The starting design is an 80-residue helical minibinder that lays its second and third helices against a largely hydrophobic surface of integration host factor subunit beta.

Target sequence: MVKEELVEEIAKSLNLTKFEAHNIFDAAIESIKEMLEEGKKIEIREFGTFSAVMRKPKLGRIISTGGTVKIPARMAPKFLPGKILKDLVNQGISTKSEVIKTSSEK

Starting design: GEDEDEDVNEQGLSRKQRLAILILAIMGMIIAQTARGKPRYRMILRIVLNKLRELRRKAPKKLKRIVNRAIREIEEALNQ

In silico complex, binder last:
Amino acid sequence: MVKEELVEEIAKSLNLTKFEAHNIFDAAIESIKEMLEEGKKIEIREFGTFSAVMRKPKLGRIISTGGTVKIPARMAPKFLPGKILKDLVNQGISTKSEVIKTSSEK
Amino acid sequence: GEDEDEDVNEQGLSRKQRLAILILAIMGMIIAQTARGKPRYRMILRIVLNKLRELRRKAPKKLKRIVNRAIREIEEALNQ
């Protein structure tokens, strides 16, 4: 499912215009980006938490030479789902997703 | 069992509609946390607020609690 399809389903389900639904969705995504860029967490009770975490440097392997390279420390976004979201995924999406996935095959 | 026989609850909301209400409330709370002191989100927050107030009347009790939280957070953001 792509963004356009999700946004149109939200608009249809809630009687929003497509324009309104797109703007709300884009504002939410931009809000997450802005907060993470500022080093802040976004805690949504019962849904989850968005944060930026530091990943430690490590050694990688260079396939073409067999040597090693130092992969530097970097910031990475992280989402920690809350219990209610985890429960929703286990209840329904696995069943519905299997049906949708089968019907959308090329 | 936990069959998904309830596509529509007693208030006339489908499962898709109930999920969409939850998603809208979550998006509103995300935007509200960022909107503190940032006026560019005010129009979007008003759109979300108005829709959540409308949808609250139909929402089942559990979902109504989450919707009320979102409304409160959006109202607080708009008062800054």

Binder helix 2 runs from target L14, across I24 and A28, to the strand residues I42 and I44. The following loop reaches target E34, helix 3 returns past target I24, and helix 4 approaches target R45 and E46. All structures here are predictions, and every outcome is computed from their interfaces rather than measured. Each variant is built on and compared with the current lead, initially the starting design.

The first variant is I23→L/M27→R/L55→Y. Binder M27 rests against target I24, F25 and A28, while I23 grazes target I10 and L55 meets target L14. Predicted binding is much weaker. Arginine keeps methionine's neighbours and the other swaps preserve or add contact, so the likely cost is a large cation in a nonpolar site.

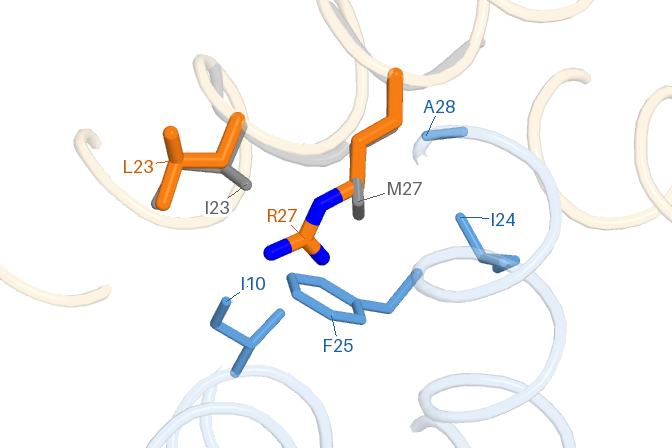
M27→R and I23→L, with old side chains in gray, new ones in orange, and target I10, I24, F25 and A28 in blue. The close-ups each come from a single predicted structure, whose polar contacts are dashed; a bond that most other predictions lack is treated as absent in the text.

In A20→M/Q33→S/R69→Y, the original residues touch target L14, I42 and R45, respectively, with Q33 also hydrogen-bonding to the target E43 backbone. The set is predicted to be neutral. M20 spreads over target L6, E9, I10, S13 and L14, perhaps offsetting the hydrogen bond that serine gives up.

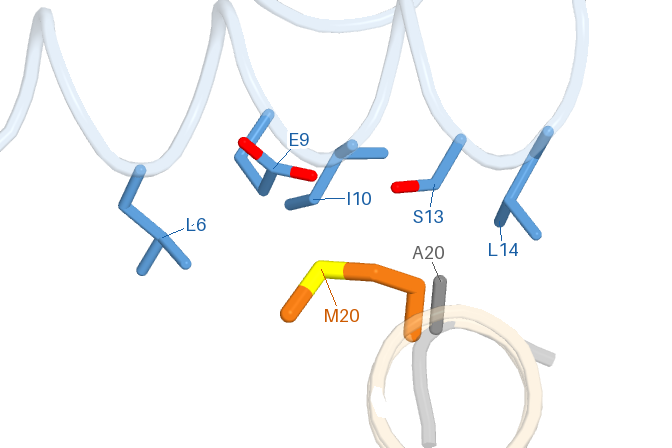
A20→M beside target L6, E9, I10, S13 and L14.

Q17→H/L22→I/L24→I alters binder residues lying against target S13, near L88, and between L14 and I24, respectively. The ranking is essentially unchanged. Histidine bonds to the target S13 backbone, and position 22 loses only a marginal contact. At position 24, a similar aliphatic side chain apparently does the same job.

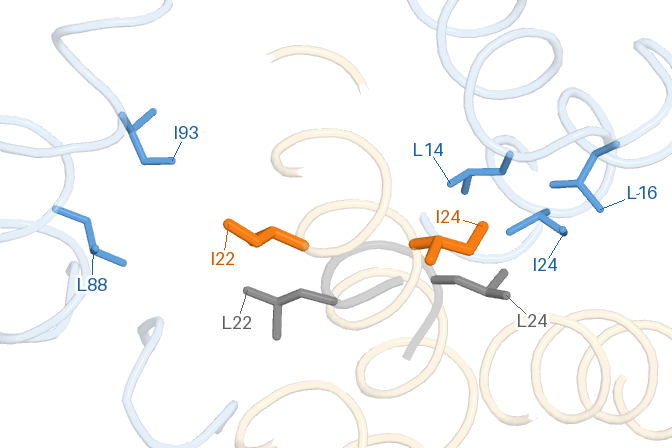
L24→I and L22→I with target L14, L16, I24 and L88.

Before the swaps I26→F/T34→M, binder I26 contacts target I44 and F47, and T34 meets target S31, E34 and M35, bonding to the S31 backbone. The modelled interaction stays about as strong. F26 retains only target F47, and M34 keeps its neighbours without the hydrogen bond, suggesting that this bond is dispensable.

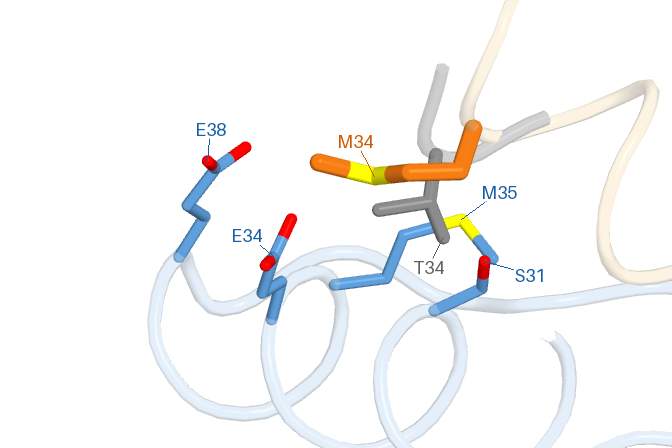
T34→M among target S31, E34, M35 and E38.

Next comes I21→F/I30→Y/R65→K. Binder I30 nestles among target A28, I32, I42 and I44, while I21 skims target L14 and R65 pairs with target E46. This variant ranks lower. Tyrosine leaves target A28 and reaches F47, F50 and the G48 backbone, and K65 loses the salt bridge. Either an oversized ring or the missing ion pair could be responsible.

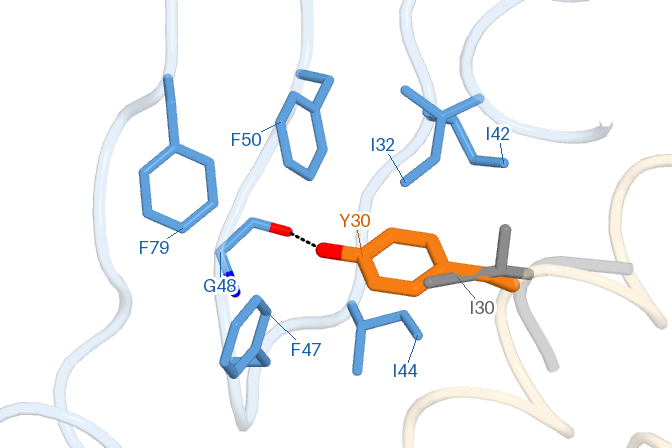
I30→Y with target I32, I42, I44, F47, G48 and F50.

L24→F/M29→Y/I47→V replaces the leucine on target L14 and I24, the methionine on target I44 and the isoleucine on target E20. It underperforms in silico. Both rings keep their partners, and F24 adds target L16, but V47 largely withdraws and binder Q33 loses its backbone hydrogen bond. The added bulk may shift how helix 2 sits.

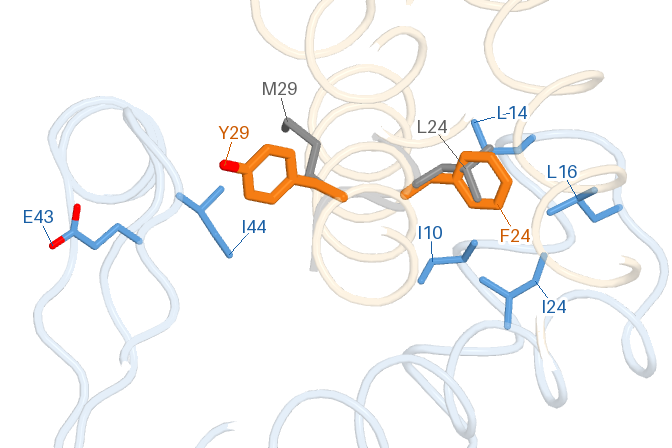
L24→F and M29→Y near target L14, L16, I24, E43 and I44.

With R15→Q/I21→L/I30→E, two binder residues with little or no target contact change alongside I30, which occupies the hydrophobic pocket around target I32. The combination is predicted to be deleterious. Glutamate hydrogen-bonds to target S31 and the I32 backbone but loses A28 and I44. These bonds probably cannot repay the cost of stripping water from a carboxylate.

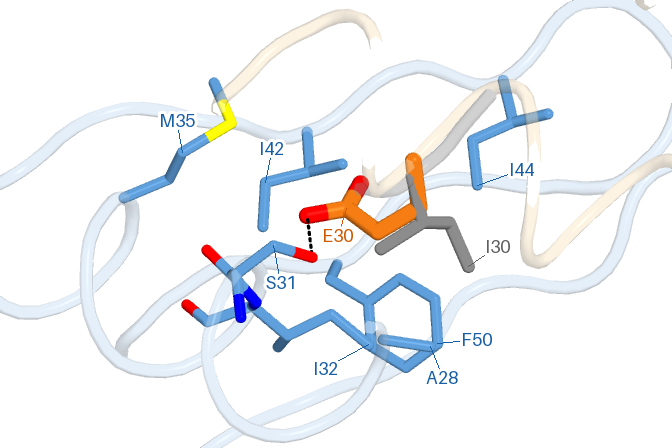
I30→E amid target A28, S31, I32, I42 and I44.

In I31→Q/I44→P/I66→S, the binder isoleucines start out on target A27 and A28, on N23 and I24, and at the fringe of E46, respectively. The modelled interaction gets much weaker. Q31 adds a bond to the target I24 backbone, yet binder L24 loses target I24 and binder L55 loses target L14. Proline may distort helix 3, and glutamine may suit its nonpolar surroundings poorly.

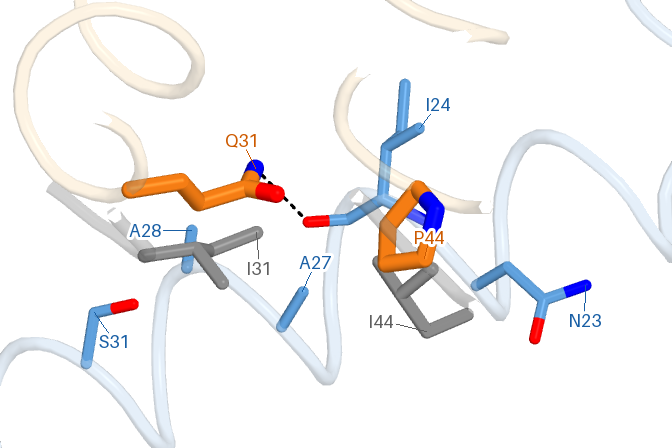
I31→Q and I44→P facing target N23, I24, A27 and A28.

M27→H/M29→H exchanges two binder methionines, the first on target I24, F25 and A28 and the second on target I44. Predicted binding is weaker. Both histidines keep these partners and H29 bonds to the target E43 backbone, although binder R65 loses its salt bridge. Rigid, polar rings plausibly fit less well than flexible methionines.

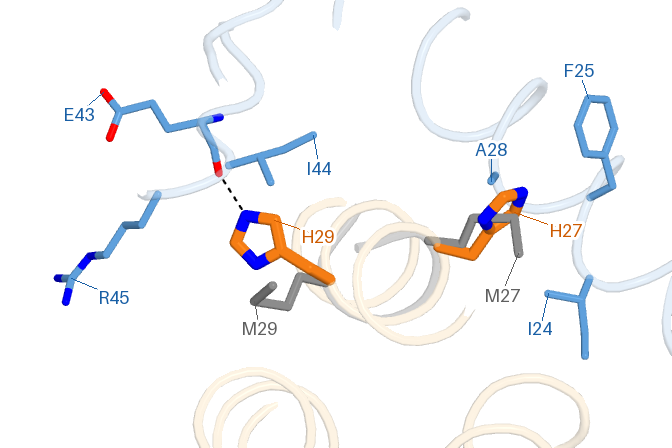
M27→H and M29→H with target I24, F25, A28, E43 and I44.

I23→T/M29→Q/T34→A changes the binder residue grazing target I10, the one on target I44, and the threonine bonded to the target S31 backbone. The variant ranks higher and becomes the current lead. Q29 still covers target I44, and A34 fits against target S31 and M35, though binder K38 loses its bridge to target E34. Alanine may let the helix settle more comfortably, but no single swap can be credited.

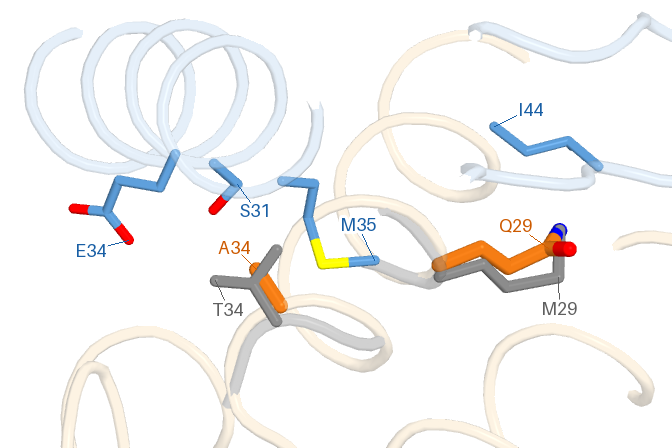
T34→A and M29→Q beside target S31, E34, M35 and I44.

On this background, M27→E/Q33→W/Y41→K alters the methionine on target I24, F25 and A28, the glutamine at target I42 and E43, and the tyrosine spanning target A27 and E34. Predicted binding is about the same. E27 loses target F25, W33 covers target M35 and I42, and K41 bonds to target S31 and takes over binder R40's bridge to E34. These gains may mask a cost, or position 27 may tolerate a charged side chain close to methionine in size.

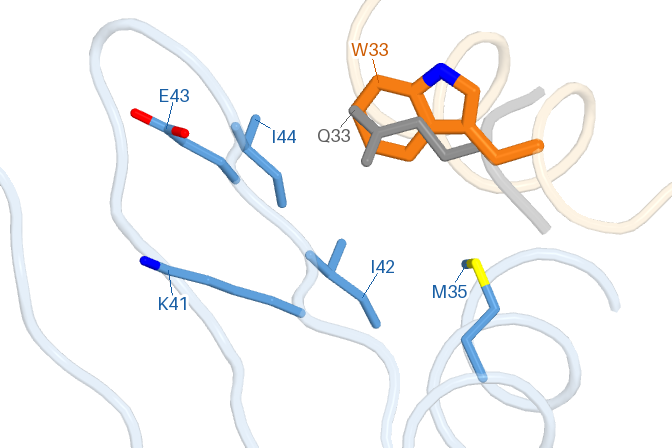
Q33→W near target M35, I42 and E43.

A20→L/I31→N/I44→N affects binder contacts with target L14, with A27 and A28, and with N23, I24 and A27, respectively. It ranks far lower. The binder can no longer be placed reliably, so its new contacts are unknown. Putting two polar amides on the patch around target A27 is a plausible cause.

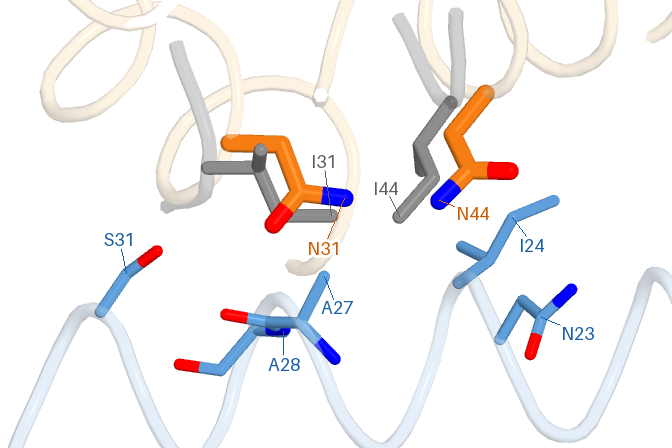
I31→N and I44→N with target N23, I24, A27 and A28.

M27→A/R69→T shortens the methionine on target I24, F25 and A28 and the arginine beside target R45. The pair is predicted to be deleterious. Threonine keeps its contact, whereas alanine scarcely reaches target I24 and A28, suggesting an underfilled site.

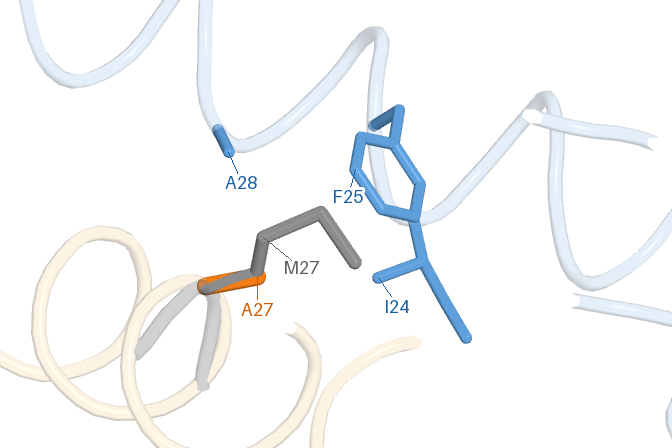
M27→A opposite target I24, F25 and A28.

In K16→P/Y41→W/I47→L, binder K16 initially brushes target E9 and S13, Y41 engages target A27 and E34, and I47 meets target E20. The variant matches the current lead in silico. W41 trades target E34 for E30 and a bond to S31, L47 adds target I24, and binder K51 loses its bond to target N15. Gains and losses seem to balance.

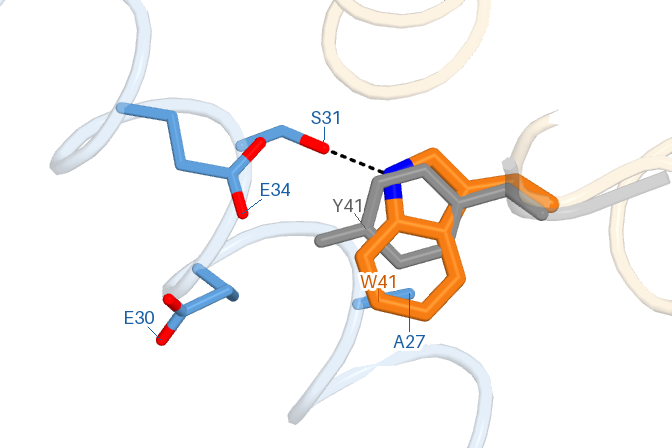
Y41→W alongside target A27, E30, S31 and E34.

L19→R/A20→R replaces a leucine with no lasting target contact and an alanine on target L14. The modelled interaction gets stronger, and both swaps are carried forward. R20 lies along target I10, S13 and L14 and forms a salt bridge with E9, using both its aliphatic stem and its charged tip. R19 finds no partner, making R20 the likelier contributor, although neither is tested alone.

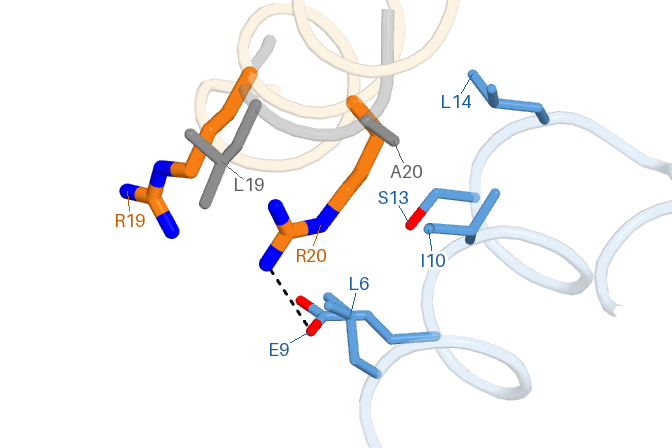
A20→R and L19→R with target E9, I10, S13 and L14.

R40→E/Y41→F/K51→R changes two binder residues bonded to target E34, plus a lysine that lies on target L16 and bonds to the L14 and N15 backbone. It underperforms markedly in silico. All these polar bonds disappear, leaving F41 on target A27 and R51 on target L16. Although binder K38 picks up target E34, the lost bonds and possible repulsion from E40 probably outweigh it.

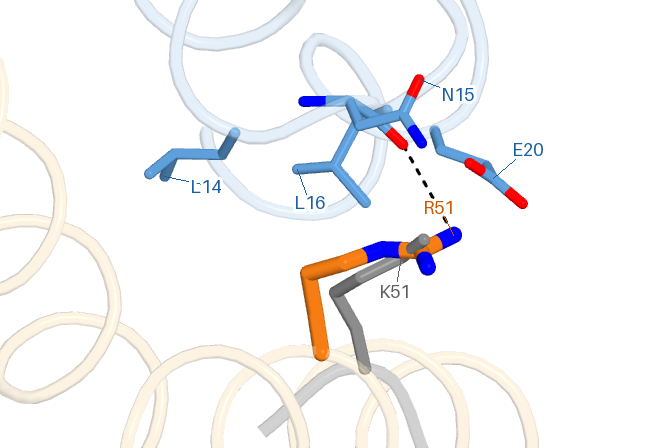
K51→R near target L14, N15, L16 and E20.

In R40→S/V48→E, the original arginine pairs with target E34 and the valine sits on target I24. Predicted binding is far weaker. Serine makes no stable contact, and glutamate remains against the nonpolar target I24. The lost salt bridge and a partly buried charge may both contribute.

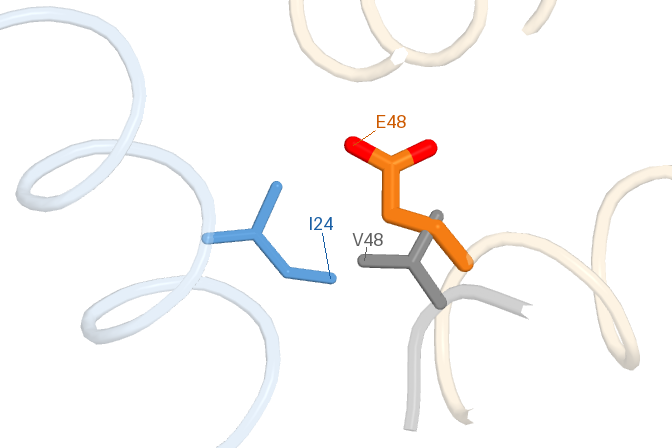
V48→E against target I24.

I21→L/Y41→R revisits the binder residue skimming target L14 and the tyrosine on target A27 and E34. The swaps are predicted to be neutral. L21 stays peripheral, while R41 and K38 pair with target E34 in place of binder R40, suggesting that the loop's cations can stand in for one another.

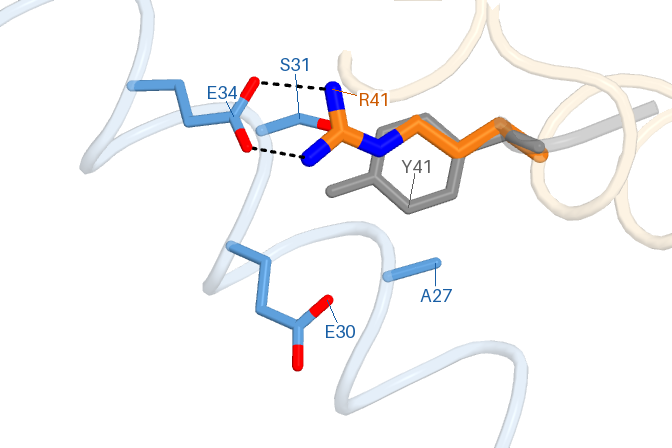
Y41→R beside target A27, E30, S31 and E34.

The best design overall carries L19→R/A20→R/I23→T/M29→Q/T34→A. It ranks far higher than the starting design, and its interface is predicted with confidence.

Final design: GEDEDEDVNEQGLSRKQRRRILTLAIMGQIIAQAARGKPRYRMILRIVLNKLRELRRKAPKKLKRIVNRAIREIEEALNQ

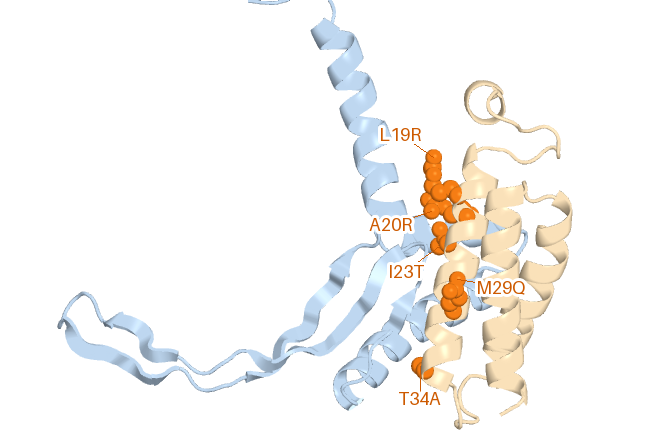
The final complex, with the target in pale blue, the binder in pale orange and side chains that differ from the start as orange spheres.

Against this target, the predictions favor an aliphatic core at binder positions 24, 27, 30, 31, 44 and 48, covering target L14, I24, A27, A28 and the pocket around I32. Isoleucine suits position 30 and methionine suits position 27, where glutamate is tolerated in one combination but variants carrying alanine, histidine or arginine rank lower. Aromatic rings at 24 or 30, polar side chains at 30, 31, 44 or 48, and proline at 44 are best avoided, with the caveat that all were tested alongside other swaps.

Around that core, the predictions favor arginine at binder position 20 reaching target E9, introduced together with R19, and a small residue at 34 accompanied by T23 and Q29. They also support keeping binder K51 against the target backbone at L14 and N15. Finally, the binder loop should offer target E34 a positive side chain at position 40 or 41, since both variants lacking one rank far lower.